Target, an ANR family transcriptional regulator from the Vibrio harveyi group (possibly a single domain of it): MKSKTYVELAKHAGQAEREGRWQDAYQFWSLAQQNASGNHTDNAWAERRALFCQHRIPKPNPIVAKLKTYFFNKSYRHDQ

Starting antibody Fv: VH: QVQLQQSGPELVRPGASVKMSCKASGYDFLFYIIHWVKQRPGQALEWIGMINPYDGSATLNQKFRGKATLNVDKSSNTAYMQLSSLTSEDSAVYYCARQVLSRIYWGQGTTLTVSS VL: DIQMTQSPASLSASVGETVTITCRASENIGSMLTWYQQKQGKSPQLLVYNADILEEGVPSRFSGSGSGTQFSLKINSLQPEDFGGYFCQHRGGNPRTFGGGTKLEVK

The predicted pose of the binder on its target:
């Protein structure tokens, strides 16, 4: 069964998608997904929609993104 | 950059309470669930619970009902956990963690020592 | 509650060897399983999410597999920096639970 919180957040996400607000849509689908943990179907759907919306957010320069990933991984794996 | 900065180590007496913080930066705090996790030395991690910053609702592991209380302060982008009626069994490292879809990213941990 | 059974609890291996760590869920969790590495004194680090998707920047010698109730983390050609702790976690319901962990030590 869908939770009331999931349905409310998914509605907000859908509205943001229809209005082309891709960052907002991603954030609402992400939160909807967290509120669907007991429903595998809703969890998978919300994740797929979040990824779809994320892909449509304007991306930073790939070199900048690669540098951020490098420093993030350095922190993750070599941080004291 | 995205960061979860947890409060410093705590040394407390049995029977006391402690409140730990987890300050978030570099992202929109309201849209990502914060988890709290306990790790005793050399033991498996235990999920304490999670809090949804959007509406302040919390879900606790039943094992921690009456022990842990989760809150957020939206104005400071900070999640809090209070532990009450401390015993030596509460001595552990406590983590907050941010969930991003299926991915979990952890703070640095807060060490709690409960000593008579 | 969903229980995660992780094995082995301890594993000794040499640099260059291939090792496999397993987690079994007490009920079907689909692909909602995460693998973490934890070095002593450090916070956990994400390796694999959704059972088989490598986190950005994780070396390709790591791989995850499985679905439903049976999951594996494989580390090909161990490097010195791979020794440490490993554990799984499910997202299949609440409470979240973790595998008991595997301590990977140099032989």
């Amino acid at each position: 069964m869908k939770s009331k919180t999931y349905v409310e957040l998914a509605k907000h996400a859908g509205q943001a998608e229809r209005e082309g607000r891709w960052q907002d849509a991603y954030q609402f689908w992400s939160l909807a997904q967290q509120n669907a943990s007991g429903n595998h179907t809703d969890n998978a759907w919300a994740e797929r929609r979040a990824l779809f919306c994320q892909h449509r957010i304007p991306k930073p320069n790939p070199i900048v993104a690669k540098l951020k990933t490098y420093f993030f991984n350095k922190s993750y794996r070599h941080d004291q | 950059q995205v960061q979860l900065q947890q409060s410093g180590p705590e040394l407390v007496r049995p029977g006391a309470s402690v409140k730990m913080s987890c300050k978030a930066s570099g992202y929109d705090f309201l849209f990502y669930i914060i988890h709290w996790v306990k790790q005793r030395p050399g033991q498996a991690l235990e999920w304490i619970g999670m809090i949804n910053p959007y509406d302040g609702s919390a879900t606790l592991n039943q094992k921690f009902r009456g022990k842990a209380t989760l809150n957020v302060d939206k104005s400071s982008n900070t999640a809090y956990m209070q532990l009450s009626s401390l015993t030596s069994e509460d001595s552990a490292v406590y983590y907050c963690a941010r969930q991003v879809l299926s991915r979990i990213y952890w703070g640095q941990g807060t060490t709690l020592t409960v000593s008579s | 509650d969903i229980q995660m059974t992780q094995s082995p609890a301890s594993l000794s291996a040499s640099v260059g060897e291939t090792v496999t760590i397993t987690c079994r869920a007490s009920e079907n969790i689909g692909s909602m399983l995460t693998w973490y590495q934890q070095k002593q004194g450090k916070s956990p680090q994400l390796l694999v999410y959704n059972a088989d998707i490598l986190e950005e920047g994780v070396p390709s010698r790591f791989s995850g597999s499985g679905s439903g109730t049976q999951f594996s983390l494989k580390i090909n050609s161990l490097q010195p920096e791979d020794f440490g702790g490993y554990f799984c976690q499910h997202r299949g319901g609440n409470p979240r639970t973790f595998g008991g962990g595997t301590k990977l030590e140099v032989k």

The site is a largely helical surface of the target. The heavy chain meets Y26, Q27, F28, S30, L31, Q33, Q34, E47, A50 and L51, while the light chain meets H40, N43 and E47. Antibody residues are labelled heavy or light and numbered sequentially along each chain. All structures and binding effects here are computed predictions, not experimental findings.

## Mutant 1: light N50Y and R96N

Light N50 hydrogen-bonds to target E47, and light R96 has no steady contact. The mutant ranks far worse than the starting design and is dropped. No reliable pose emerges, though a bulky tyrosine may be unable to reproduce the short polar link to the glutamate.

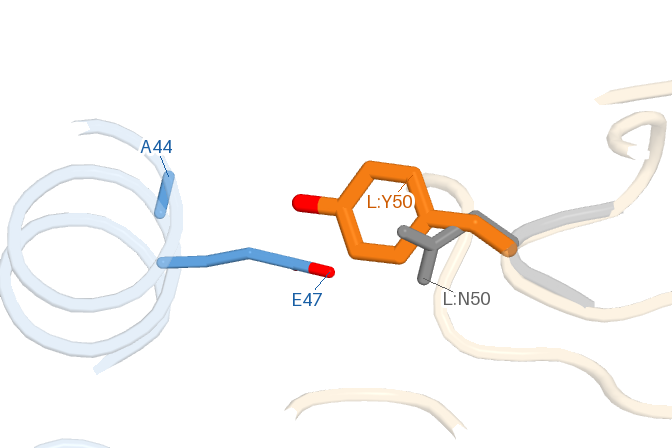
Light N50Y, laid onto the earlier pose, near target A44 and E47, with the old side chain gray, the new one orange and target residues blue. In every panel, a dashed line is a polar contact in that particular model; only those that persist from model to model count as bonds in the text.

## Mutant 2: heavy L30K and S102Y

Heavy L30 grazes target L31, and heavy S102 hydrogen-bonds to target E47. The pair brings a large predicted loss, so the starting design stays. The complex cannot be modelled with confidence. Another small partner of E47 has become a ring, which could cause crowding, but the lysine may also contribute.

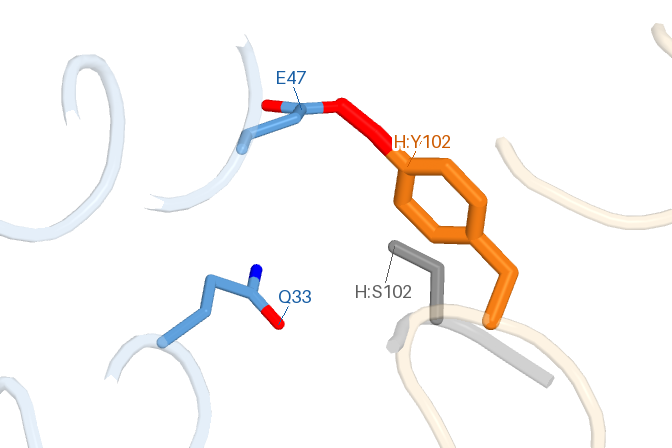
Heavy S102Y with target Q33 and E47.

## Mutant 3: heavy N52I and R103L

Heavy N52 only brushes target L31 and N35, while heavy R103 makes no lasting contact. This mutant is far inferior by the score and is set aside. Its placement is uncertain, and such sparse original contacts do not explain the loss.

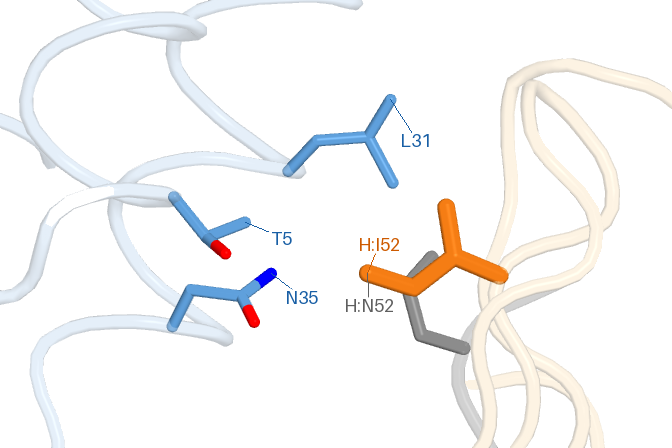
Heavy N52I with target T5, L31 and N35.

## Mutant 4: heavy I104K and light R91L

Heavy I104 has no steady target partner, whereas light R91 hydrogen-bonds to target N43. The substitutions are predicted to weaken binding and are not kept. There is no dependable pose to inspect, but a leucine side chain cannot donate the arginine's hydrogen bond, which makes it a plausible cause.

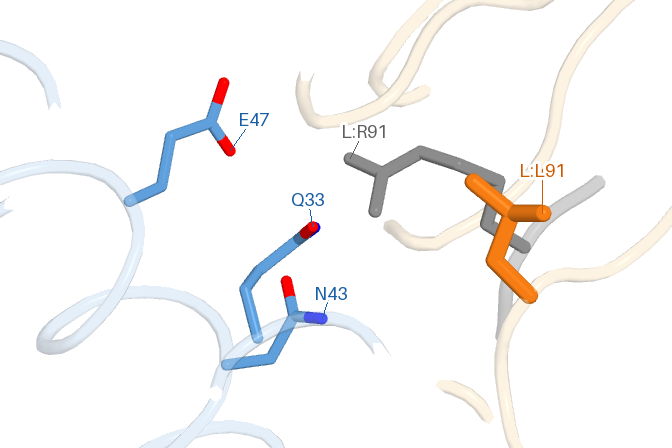
Light R91L with target Q33, N43 and E47.

## Mutant 5: heavy I104R and light E56M

Neither heavy I104 nor light E56 touches the target consistently. The ranking is essentially unchanged, and the starting design remains. The new side chains find no steady partners either, although the heavy L101 backbone gains a hydrogen bond to target Q33. Since heavy position 104 tolerates a positive charge here, light R91L looks the likelier culprit in mutant 4.

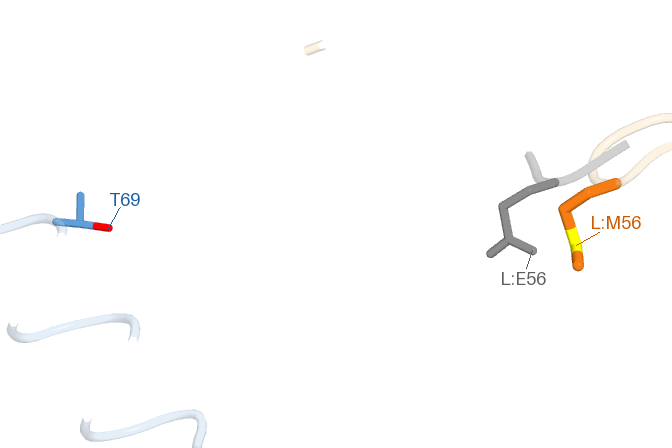
Light E56M with target T69.

## Mutant 6: heavy N52K and light G30Y

Heavy N52 lies at the fringe of target L31 and N35, and light G30 scarcely reaches target H40. The result is a large predicted gain, making this the best design so far.

Heavy K52 hydrogen-bonds to target N35, and light Y30 rests against target H40. The pose shifts: the heavy F31 backbone bonds to target Q34, and light R91 forms a salt bridge with target E47. Heavy Y54 leaves target F28, and heavy Q99 stops packing against target Q34. The longer side chains probably bridge gaps on both sides of the site, though their shares cannot be separated.

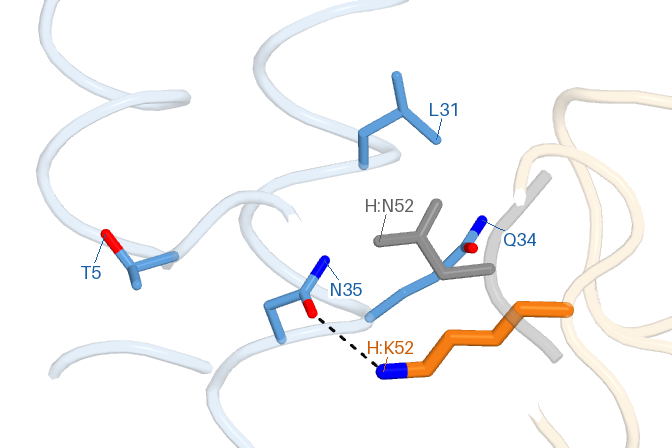
Heavy N52K with target T5, L31, Q34 and N35.

## Mutant 7: heavy I33K and light Y30K

Heavy I33 packs against target Q34, and light Y30 against target H40. With lysine at both positions, the mutant ranks far worse than the best design so far and is discarded. It has no trustworthy pose. Flexible, charged side chains presumably substitute poorly for one or both packing surfaces.

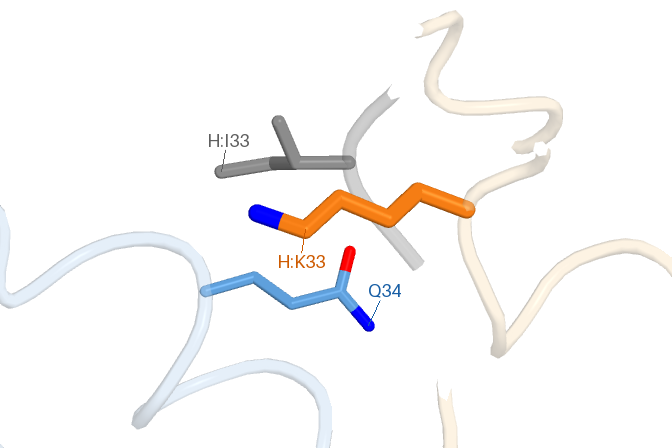
Heavy I33K with target Q34.

## Mutant 8: heavy F31I and light Y30T

Heavy F31 lies against target Q27 and L31 and bonds to target Q34 through its backbone. Light Y30 leans on target H40. The mutant is inferior by the score and is not carried forward.

Both replacements keep those partners. Heavy Y32 gains a hydrogen bond to target Y26 and heavy K52 gains contact with target Q34, while light M32 loses target N43. Smaller, branched side chains may cover the same partners less fully than rings do.

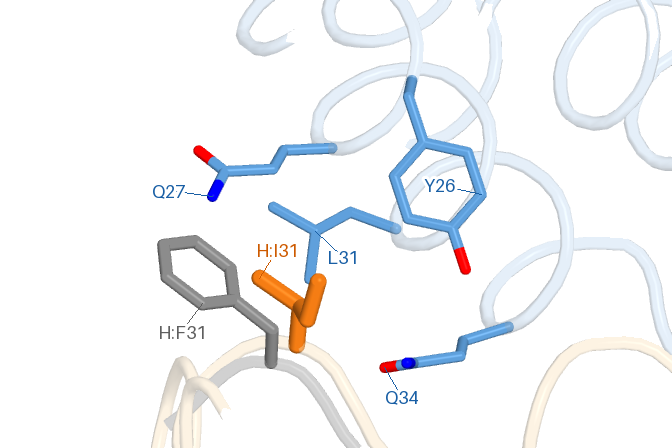
Heavy F31I with target Y26, Q27, L31 and Q34.

## Mutant 9: heavy K52I and S102G

Heavy K52 hydrogen-bonds to target N35, and heavy S102 bonds to target E47 through both side chain and backbone. Binding is predicted to weaken sharply, leaving mutant 6 in place.

In a shifted pose, heavy I52 packs against target L31 and N35, and heavy G102 merely skims target Q33. Nonpolar contact apparently fails to repay the lost hydrogen bonds.

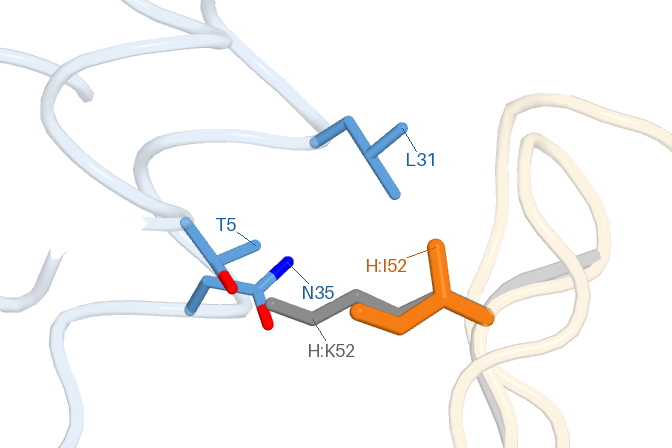
Heavy K52I with target T5, L31 and N35, the old binder laid onto the new pose.

## Mutant 10: heavy L101V and light Y30F

Heavy L101 sits among target S30, Q33, E47, A50 and L51, and light Y30 contacts target H40. A large predicted loss follows, and neither substitution is kept. The pose is unresolved. Valine may be too short to span this patch between helical segments, although removing the tyrosine hydroxyl could matter too.

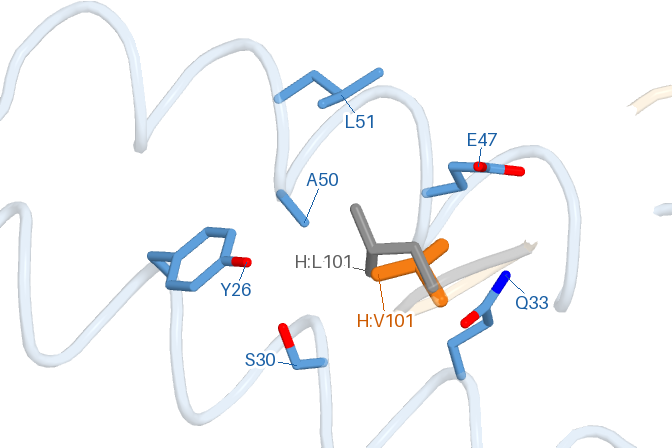
Heavy L101V, laid onto the earlier pose, with target Y26, S30, Q33, E47, A50 and L51.

## Mutant 11: heavy L101I and light Y30E

The same positions change again: heavy L101 in the patch around target S30 and A50, and light Y30 beside target H40. This combination ranks worse and is dropped.

Heavy I101 reaches target Y26 but loses Q33 and L51, and light E30 has no stable partner. Light M32 and R91 both let go of target N43. New heavy-chain contacts with target S30 and Q34 seem insufficient to offset the light chain's looser hold.

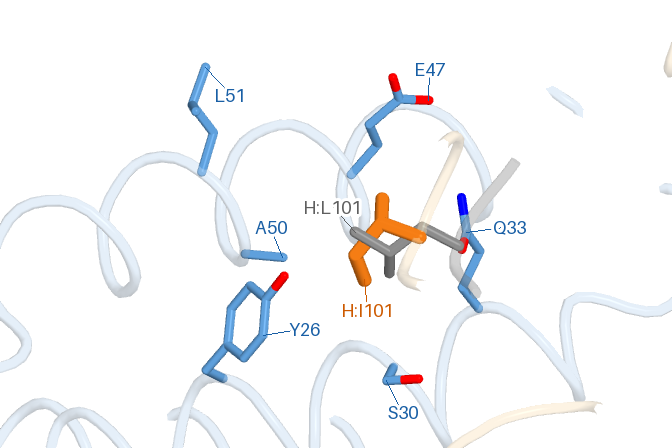
Heavy L101I with target Y26, S30, Q33, E47, A50 and L51.

## Mutant 12: light G92Y and G93N

Light G92 and G93, in CDR-L3, make no steady contact with the target. Their replacement is predicted to strengthen binding, and the mutant becomes the best design so far.

Light Y92 packs against target G38 and hydrogen-bonds to its backbone, including a backbone-to-backbone link. Light N93 just grazes target S37 and G38. Glycine leaves this target loop's backbone accessible, which probably suits a close approach by the ring. Replacing the antibody's glycines may also stiffen CDR-L3.

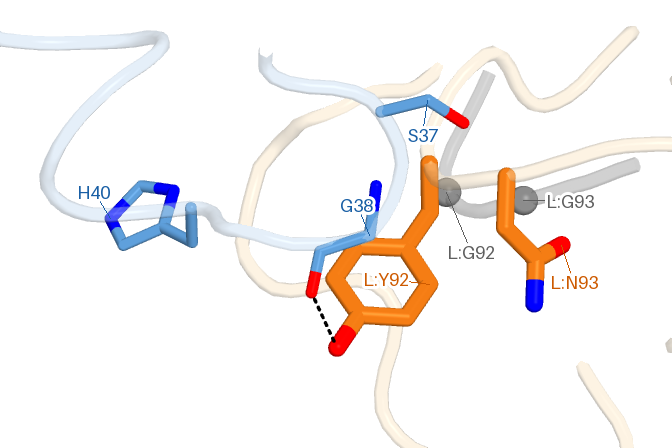
Light G92Y and G93N with target S37, G38 and H40.

## Mutant 13: heavy L101F and light S31D

Heavy L101 still packs among target S30, Q33, E47, A50 and L51, while light S31 has no steady partner. The mutant is superior by the score and takes over as the best design so far.

Heavy F101 gives up target L51, keeps the rest and adds target Y26 and W29. Light D31 hydrogen-bonds to target H40. In the heavy chain, D28 bonds to target Q27, the F31 backbone bonds to target S30, and Y32 meets target Y26, while Y54 loses a bond to target N35. A ring beside the target's aromatics and a carboxylate beside its histidine are both plausible contributors.

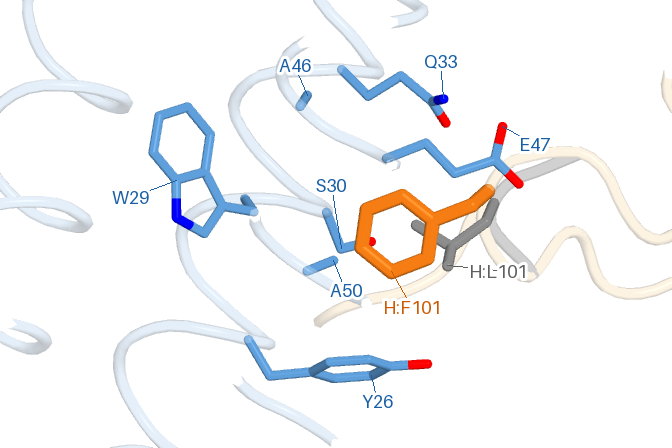
Heavy L101F with target Y26, W29, S30, Q33, A46, E47 and A50.

## Mutant 14: heavy F101Y and light M32Y

Heavy F101 fills the patch by target Y26, W29 and A50, and light M32 lies against target H40 and N43. The double tyrosine mutant ranks far worse and is set aside. No convincing pose is found. The added hydroxyl at heavy 101 may lack room or a partner, or the ring at light 32 may be too large.

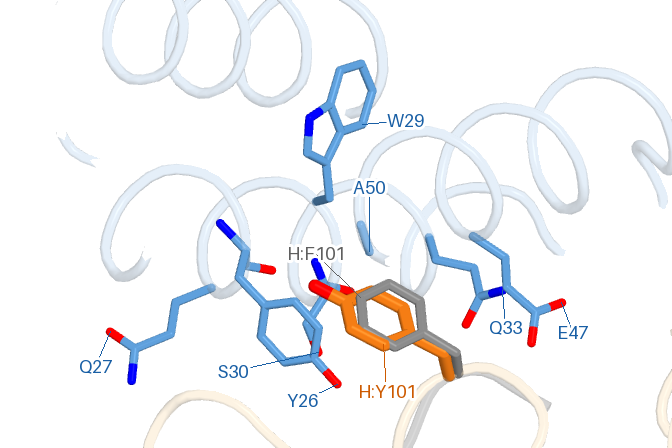
Heavy F101Y, laid onto the earlier pose, with target Y26, Q27, W29, S30, Q33, E47 and A50.

## Mutant 15: heavy K52N and F101L

Both substitutions restore starting residues. Heavy K52 now packs against target Q34 and bonds to its backbone as well as to target N35, while heavy F101 reaches target Y26 and W29. The predicted loss is large, so mutant 13 stays.

Heavy N52 falls back to glancing contact, and heavy L101 trades the target aromatics for L51. Heavy F31 loses its backbone bonds to target S30 and Q34. Heavy Y54 regains target F28 and heavy S102 bonds to target Q33, apparently too little compensation. The lysine and phenylalanine may together help seat CDR-H1.

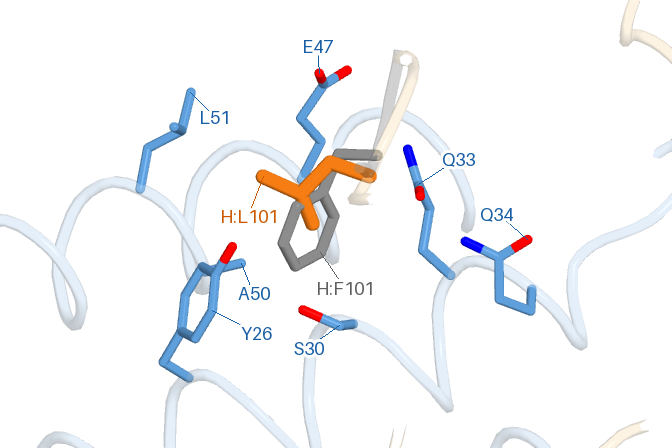
Heavy F101L with target Y26, S30, Q33, Q34, E47, A50 and L51.

## Mutant 16: heavy K52L and Y54F

Heavy K52 holds target Q34 and N35, and heavy Y54 rests on target L31. The pair is predicted to weaken binding greatly and is not kept. Both new side chains pack against target L31. Because heavy F54 preserves the tyrosine's contact, losing the lysine's hydrogen bonds is the likelier explanation.

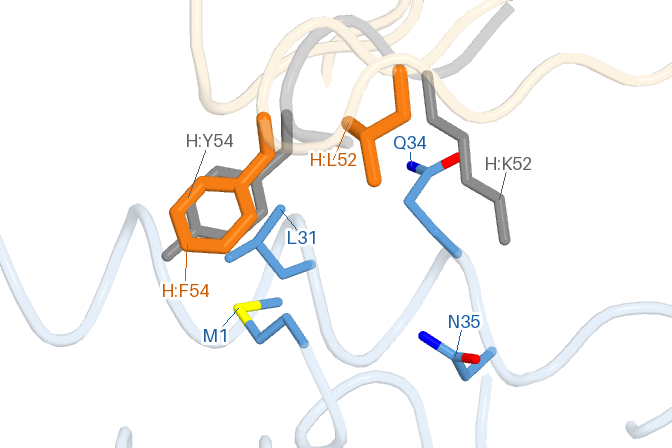
Heavy K52L and Y54F with target M1, L31, Q34 and N35.

## Mutant 17: heavy D28N and light M32H

Heavy D28 packs against and hydrogen-bonds to target Q27, and light M32 contacts target H40 and N43. By the score this is about a tie, and mutant 13 remains.

Heavy N28 hardly reaches target Q27. Light H32 preserves the packing and bonds to target H40, but light D31 loses its own bond to that histidine. The gains and losses may roughly cancel.

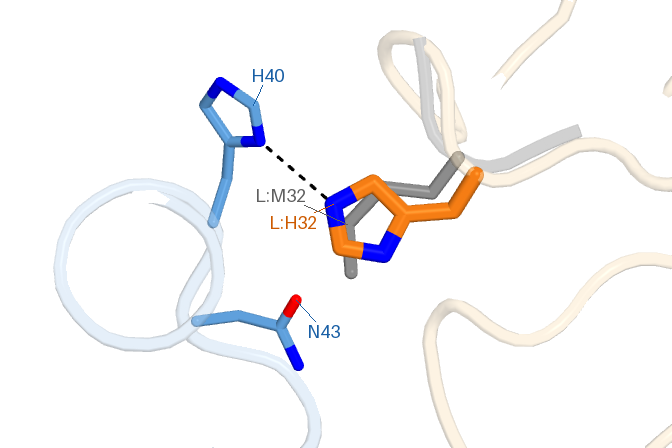
Light M32H with target H40 and N43.

## Mutant 18: heavy F31L and K52R

Heavy F31 packs against target Q27 and L31, with backbone bonds to target S30 and Q34. Heavy K52 engages target Q34 and N35. The mutant ranks worse and is dropped.

Heavy L31 keeps the backbone bonds but exchanges target L31 for Y26. Heavy R52 keeps target Q34 and loses N35, which bonds to heavy Y54 instead. Heavy D28 loses its bond to target Q27, and heavy Y32 swaps its packing for a bond to target Y26. Similar chemistry in a different shape seems to fit this helical surface less well.

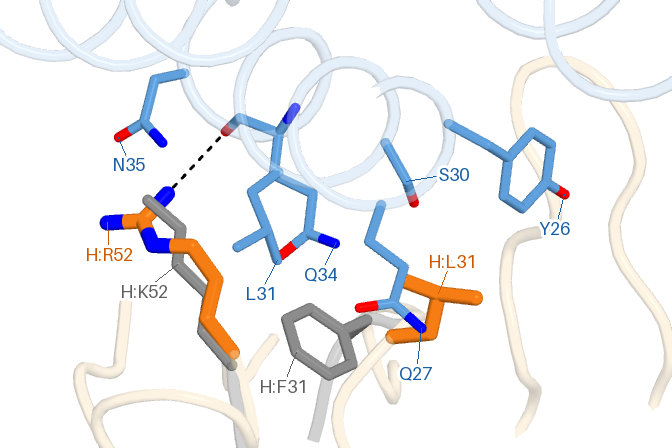
Heavy F31L and K52R with target Y26, Q27, S30, L31, Q34 and N35.

## The final design and what the target favors

Mutant 13 is the overall best. It carries heavy N52K and L101F with light G30Y, S31D, G92Y and G93N, ranks far better than the start, and has a confidently predicted interface.

Final sequence: VH: QVQLQQSGPELVRPGASVKMSCKASGYDFLFYIIHWVKQRPGQALEWIGMIKPYDGSATLNQKFRGKATLNVDKSSNTAYMQLSSLTSEDSAVYYCARQVFSRIYWGQGTTLTVSS VL: DIQMTQSPASLSASVGETVTITCRASENIYDMLTWYQQKQGKSPQLLVYNADILEEGVPSRFSGSGSGTQFSLKINSLQPEDFGGYFCQHRYNNPRTFGGGTKLEVK

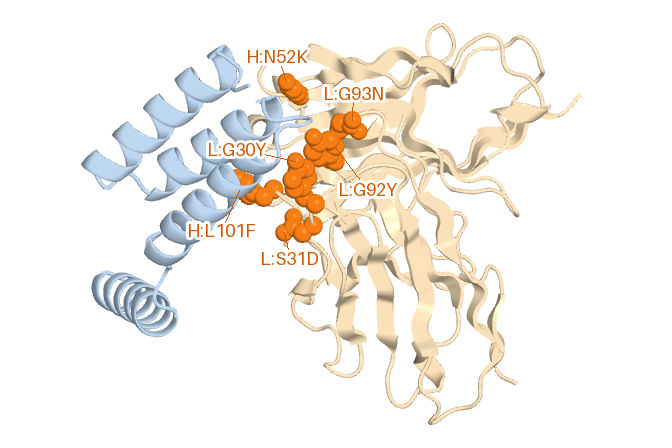
The final complex, with the target pale blue, the binder pale orange and side chains that differ from the start as orange spheres.

Every mutant pairs two substitutions, so preferences at single positions are inferences. On the heavy chain, the predictions favor phenylalanine at 101 against target Y26, W29 and A50, and lysine at 52 reaching target Q34 and N35. They also favor keeping the heavy F31 ring against target Q27 and L31, and nonpolar heavy I33 against target Q34.

Around target E47 and N43, the favored partners are polar: small heavy S102 and light N50, and positively charged light R91. At target H40, the predictions favor light Y30 for packing, light D31 as a hydrogen-bond acceptor, and methionine or perhaps histidine at light 32. Light Y92 extends the interface to the backbone of target G38.

The predictions argue against nonpolar residues at heavy 52 or light 91, against valine, isoleucine or tyrosine at heavy 101, against charge at heavy 33 or light 30, and against tyrosine in place of the small residues that bond to target E47.